# Reshaping a minibinder for an AraC-family regulator

The target is an AraC-family transcriptional regulator from Burkholderia ambifaria, possibly just one domain of it. Its site is mostly helical and combines aromatic and aliphatic side chains with polar and charged ones.

Target sequence: MQRRLVCGPRHREPHSTWATEGATGHGWLSGAIDSRINPAMSAMHADPGRAWTVNDLAELSNLSRSAFADRFQRVVGQAPLSHLTTWRLDRAAELLRYSRAPVADIANRVGQPSEAAFSRAFRGRYEMSPMQWRRANTEQVRVMLGVGGADAR

The starting minibinder, 69 residues long: MEELKRRKNEALVEIFAGLMEEVDEAAAERLREAGGDERAVRRIKRDRSVAKNKLLGIYVKLSQEIEAL

In silico complex, binder last:
């Protein structure tokens, strides 16, 4: 046990080094606080449904495409569009859990207009279909709240 | 105002760095308990990634609120 609080009290330069050590060698938080990557990270998280390209994100960062891709990979540990894909799927999972919107509408909203492609990618990450995920998580929420076992009224 | 924003940003980074570390520590403990169960390992790594995405989304929103002050 040790090191967790060392990042907090030492020096207060806007240093990516200790944030990288705190998360991993290529931490996701490091990407969000990096002054060059931050605009792109913020944009893709705010609007996952937009058809982002690496060029679009590089322009937000005031970097060339190659400089942006290299920096994003180094800081975050994955390619920019790969990160966007994980966010799109995780956003979809929340929409499946907390709304009744059709799967096709959710896929389109998060930037995956082909329901078939969305379902395939979703199964790759969540190991079940979007509908299976919704069913399992709606049931789970009901059980945790103690509502699903109520008397027949 | 600029000094207040700076202090808030520093606190935000410190809080979220700690939260990210907690996610990694919890995942590490679960991974040790999973042994060689490859399906459990894959699920734990997925859960870690999902938790980090949630934290990152919240961080981005709060950071934008601070900048708007």

Binder helix 2 supplies most of the starting interface, running from target E127 past W87 to S42, while helix 1 rests against target L29 and I33. Every structure here, and every gain, loss or lack of change in affinity, is estimated by computation rather than measured. Each trial mutates the running best and is compared with it.

## G57A/Q64M

What do G57A and Q64M, both in helix 2, do to the starting design?

Predicted affinity increases, and the pair enters the running best. Binder G57 only grazes target H45 and W87, whereas A57 packs against both. Binder Q64 brushes target S42, while M64 lies against target N38 and P39. The pose shifts, bringing binder F16 and M20 onto target W28 and shedding some other contacts. Added nonpolar surface and alanine's preference for helices may both help, but neither mutation can be credited alone.

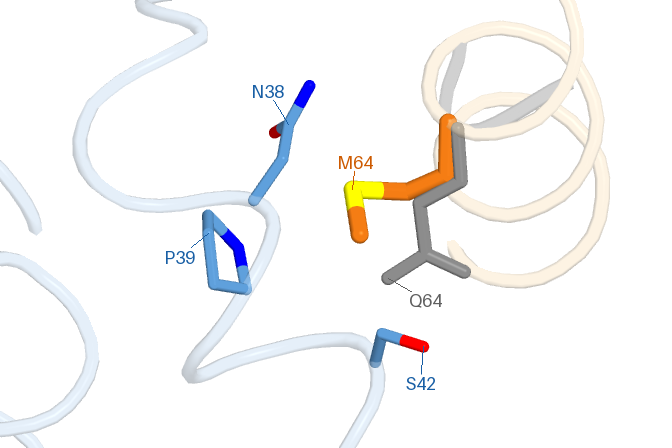
Q64M near target N38, P39 and S42, with the old binder laid onto the new pose, the old side chain gray, the new one orange and target residues blue. Only one of the repeated predictions is pictured each time, with dashes for its possible hydrogen bonds; the description keeps to bonds found in a majority of the models.

## L56E

What if L56, in helix 2, becomes glutamate?

Predicted affinity decreases sharply. The leucine nestles among target W28, M41, H45 and V76, and the variant cannot be placed reliably on the target. Burying a charge in such nonpolar surroundings is probably costly.

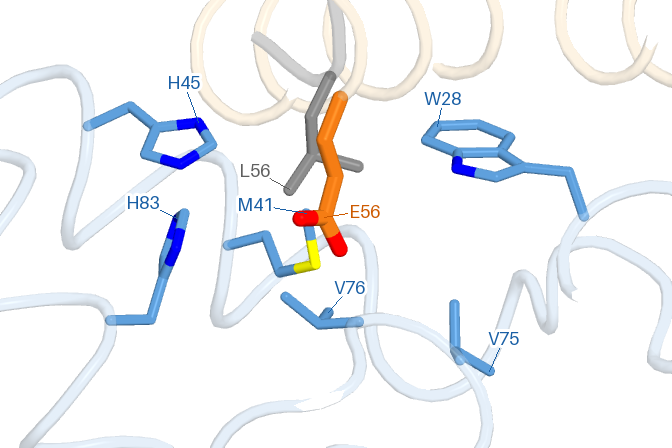
L56E overlaid on the earlier pose, among target W28, M41, H45 and V76.

## K61E

How does the charge reversal K61E in helix 2 fare?

It increases predicted affinity and is carried forward with G57A/Q64M. The lysine has no lasting target contact, but the glutamate hydrogen-bonds to target S42, whose hydroxyl suits a carboxylate partner. That bond plausibly contributes, though the pose also moves: binder Y59 gains packing against target A32, and binder N53 loses its hydrogen bond to target T86.

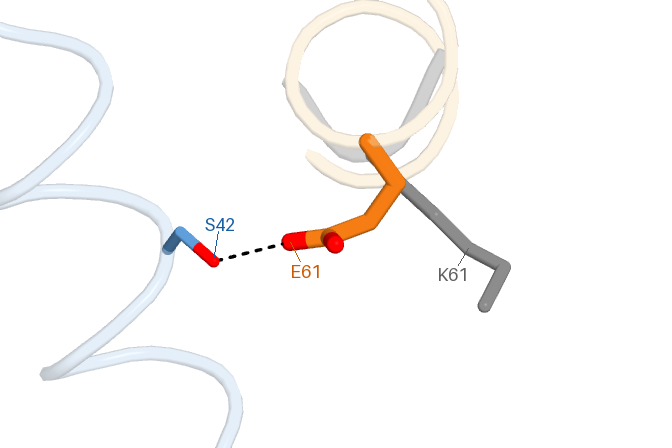
K61E beside target S42.

## R42Y

What happens when tyrosine replaces R42 in helix 2?

There is a large decrease in predicted affinity. The arginine forms a salt bridge with target E127. Tyrosine instead leans on target R125 and E127 and hydrogen-bonds to the backbone of target G124 and R125. These contacts apparently cannot offset the lost charge pair and a shifted pose in which binder V60, E61 and M64 each lose a contact.

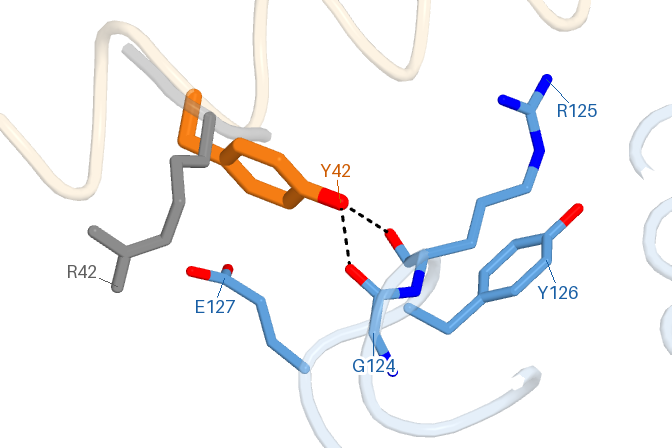
R42Y with target G124, R125, Y126 and E127.

## F16M/K54H

What comes of pairing F16M in helix 1 with K54H in helix 2?

Predicted affinity decreases. Methionine keeps the phenylalanine's contact with target W28, while histidine trades the lysine's salt bridge with target E94 for a hydrogen bond to target R91. Either mutation, or the accompanying shift in pose, could be responsible.

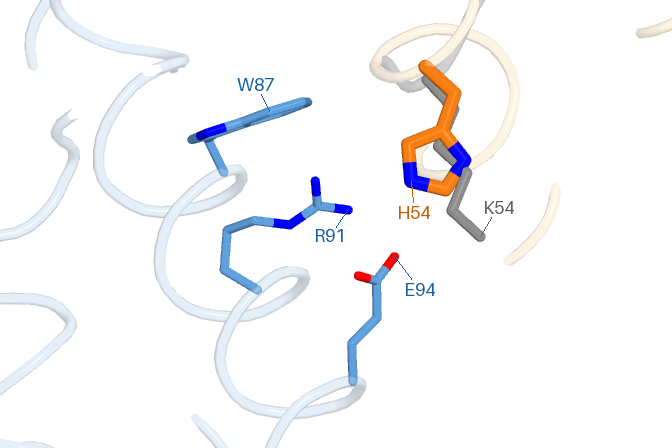
K54H near target W87, R91 and E94.

## E21D/L56E

How does L56E in helix 2 behave alongside E21D in helix 1?

The pair greatly decreases predicted affinity. Binder position 21 is peripheral, skimming target A23 before and W18 afterward. Binder E56 still meets target M41 but lacks the leucine's packing against target V76. Since L56E alone has a similar effect, it is the likelier cause.

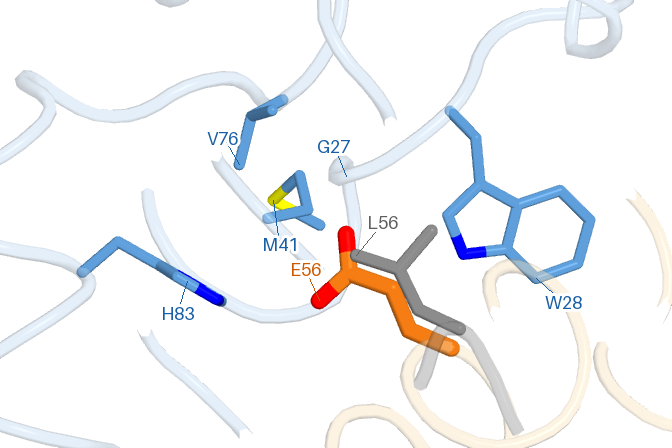
L56E amid target W28, M41, V76 and H83.

## D24E

Does lengthening the acidic side chain with D24E in helix 1 make a difference?

Predicted affinity is essentially unchanged, and the mutation is not kept. Although the pose shifts, neither side chain holds a consistent contact with the target, which fits the neutral result.

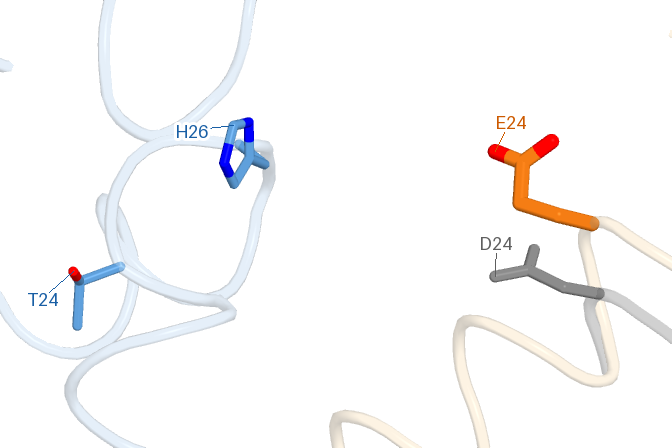
D24E with target T24 and H26.

## V50R

What does arginine do in place of V50 in helix 2?

It causes a steep decrease in predicted affinity. The valine sits lightly against target D90, R125 and Y126, and no dependable pose emerges for the variant. Arginine could in principle pair with target D90, but its bulk, or repulsion from target R125, may outweigh that attraction.

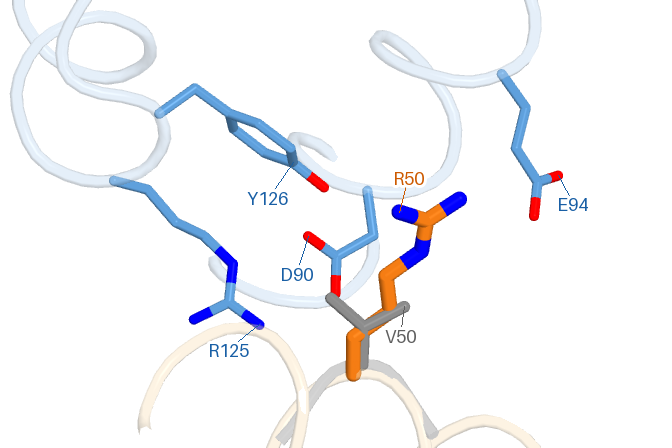
V50R overlaid on the earlier pose, near target D90, E94, R125 and Y126.

## Y59W/V60Y

What follows when Y59W and V60Y enlarge two neighbors in helix 2?

Predicted affinity decreases greatly. Binder Y59 packs against target W28 and A32 and hydrogen-bonds to the latter's backbone. Tryptophan covers target L29, A32 and I33 without that bond. At binder position 60, valine touches target N38, M41 and S42, while tyrosine meets target A32, S42 and H45.

The pose shifts, and binder R42 and K54 lose their salt bridges, although binder R43 gains one with target E127. The extra bulk may displace the helix, but each mutation's share is unknown.

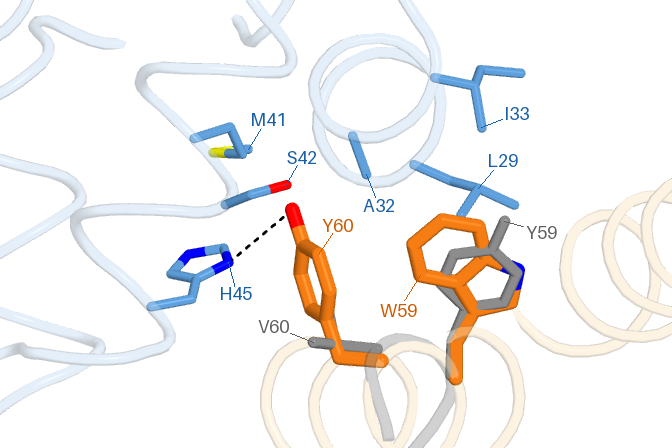
Y59W/V60Y with target L29, A32, I33, M41, S42 and H45, the old binder laid onto the new pose.

## V13E/Y59H

How does the design respond to V13E in helix 1 with Y59H in helix 2?

Its predicted affinity decreases. Binder E13 rests on target A32 as the valine does. Binder H59 contacts target I33, giving up the tyrosine's packing against target W28 and A32 and its backbone hydrogen bond. Those losses could explain the result, as could placing a charge against an alanine.

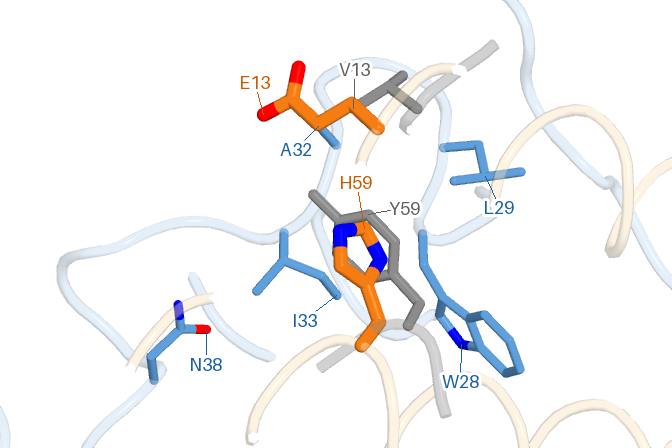
V13E/Y59H near target W28, L29, A32, I33 and N38.

## N53D

What is the effect of N53D, which turns an amide in helix 2 into an acid?

The effect is a large decrease in predicted affinity. The asparagine lies against target H83 and W87, while the variant's placement is too uncertain to read. Aspartate is nearly the same size, so its charge near target D90, or its lack of a side-chain hydrogen-bond donor, is a plausible cause.

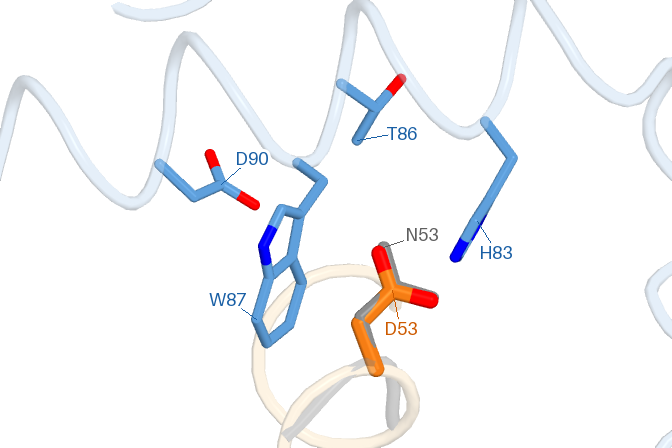
N53D overlaid on the earlier pose, with target H83, T86, W87 and D90.

## S49E/M64R

What if S49E and M64R add opposite charges to helix 2?

Together they decrease predicted affinity. Binder S49 hydrogen-bonds to target R125, whereas glutamate makes a salt bridge there and a hydrogen bond to target Q78. Binder R64 touches and hydrogen-bonds to target S42 but lacks the methionine's packing against target N38 and P39. That packing may be worth more than the new polar contacts, though neither mutation is tested alone.

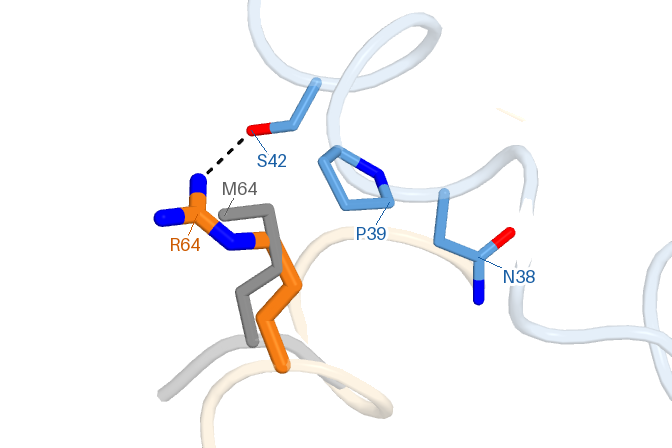
M64R beside target N38, P39 and S42.

## K52R/K54L

Where does replacing two helix 2 lysines, through K52R/K54L, leave the design?

Predicted affinity stays about level, so the running best stands. Binder K52 has no stable partner, and arginine only brushes target W28. Binder L54 exchanges the salt bridge with target E94 for packing against target W87. The bridge therefore seems dispensable here, perhaps because nonpolar contact compensates.

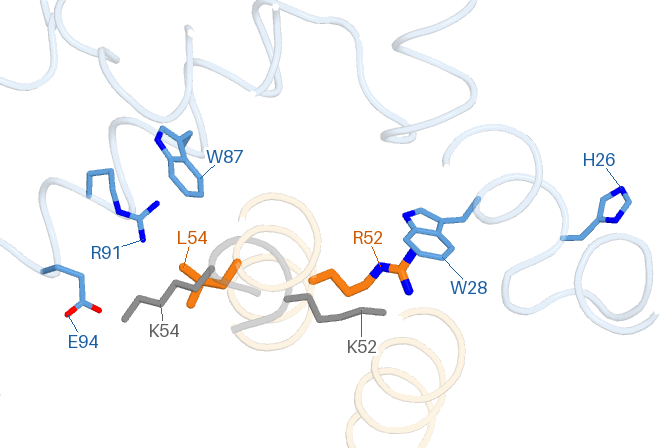
K52R/K54L with target H26, W28, W87, R91 and E94.

## L56A

What happens when L56 in helix 2 is trimmed to alanine?

Predicted affinity decreases steeply. Leucine reaches target M41 and V76, while alanine scarcely contacts target H45. In the shifted pose, binder N53 gains hydrogen bonds to target T86 and D90, but binder A57, V60 and E61 each lose a contact. Taken with L56E, this suggests that the position needs both bulk and nonpolar character.

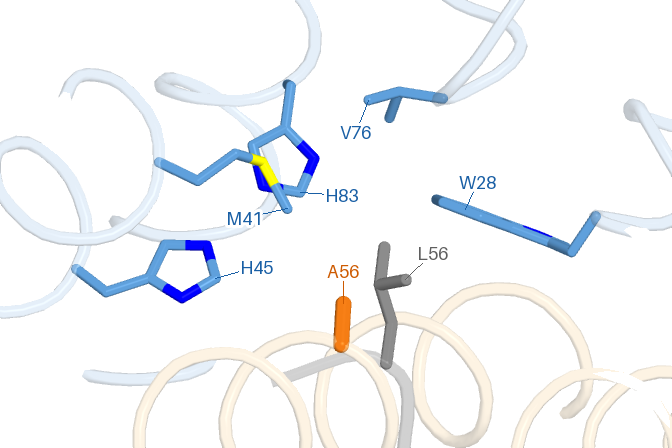
L56A among target W28, M41, H45, V76 and H83.

## S49N/Y59W

How do S49N and Y59W in helix 2 fare together?

They decrease predicted affinity by a wide margin. Binder N49 only grazes target R125, losing the serine's hydrogen bond. Binder W59 spreads over target W28, L29, A32 and I33 but lacks the tyrosine's bond to the backbone. As the pose moves, binder N53, E61 and M64 also lose contacts. Both trials containing Y59W fare much worse, which casts suspicion on it without isolating it.

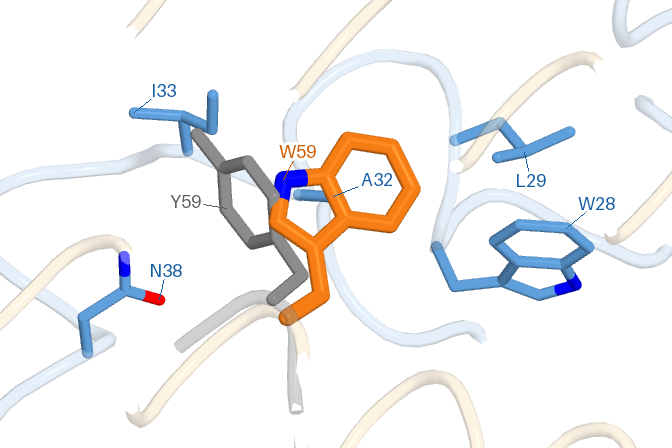
Y59W near target W28, L29, A32, I33 and N38.

## R46W

What does tryptophan bring in place of R46 in helix 2?

A sharp decrease in predicted affinity follows. The arginine lies along target R125 and Y126, and the variant yields no trustworthy pose. A broad, rigid ring may not fit where a slender, flexible chain does, though no new contacts are available to confirm this.

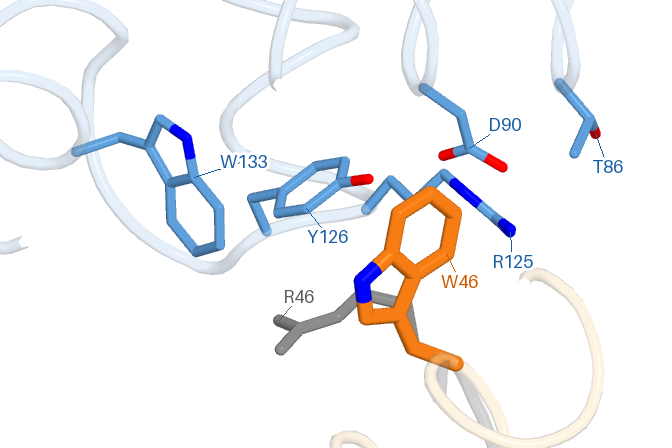
R46W overlaid on the earlier pose, with target T86, D90, R125, Y126 and W133.

## F16L/S49Q

What results from F16L in helix 1 combined with S49Q in helix 2?

Predicted affinity holds roughly steady, and the pair is not adopted. Despite a shift in pose, leucine preserves the phenylalanine's packing against target W28, and glutamine preserves the serine's hydrogen bond to target R125. Each appears able to do its predecessor's job.

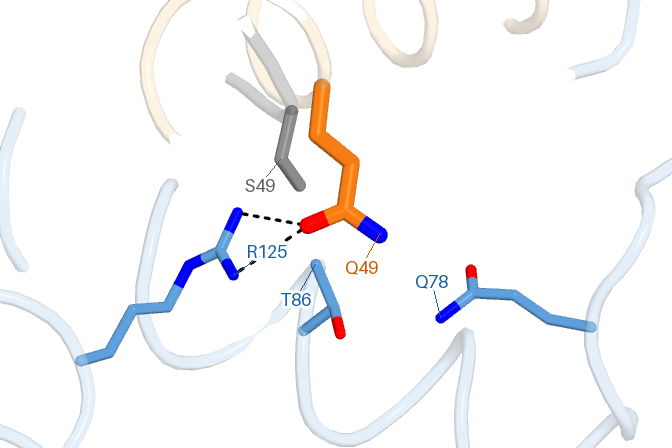
S49Q near target Q78, T86 and R125.

## The final design: G57A/K61E/Q64M

Which design comes out best overall?

It carries G57A/K61E/Q64M, with a large increase in predicted affinity over the start and a confidently modelled interface.

Final sequence: MEELKRRKNEALVEIFAGLMEEVDEAAAERLREAGGDERAVRRIKRDRSVAKNKLLAIYVELSMEIEAL

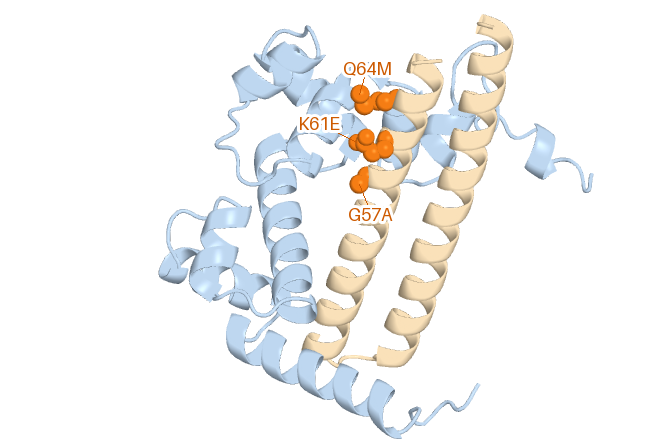
The whole final complex, with the target pale blue, the binder pale orange and the side chains changed by G57A/K61E/Q64M as orange spheres.

## What does this target want from a binder?

The predictions favor a helix with a closely fitted, largely nonpolar center. Binder L56 supplies hydrophobic bulk against target M41 and V76, and uncharged binder N53 sits against target H83 and W87. Binder A57, against target H45 and W87, and binder M64, against target N38 and P39, are favored as a pair. Binder Y59 and V60 look worth keeping, although that evidence comes only from paired mutations.

Around this center, the predictions favor binder R42 for its salt bridge with target E127, binder R46 along target R125 and Y126, and binder E61 for its hydrogen bond to target S42. There appears to be more freedom elsewhere in the binder: serine or glutamine at 49, phenylalanine or leucine at 16, and lysine or leucine at 54.

In the binder, the predictions argue against negative charge at 53 or 56, a tiny side chain at 56, arginine at 50, tyrosine at 42, tryptophan at 46 and, less certainly, larger side chains at 59 and 60.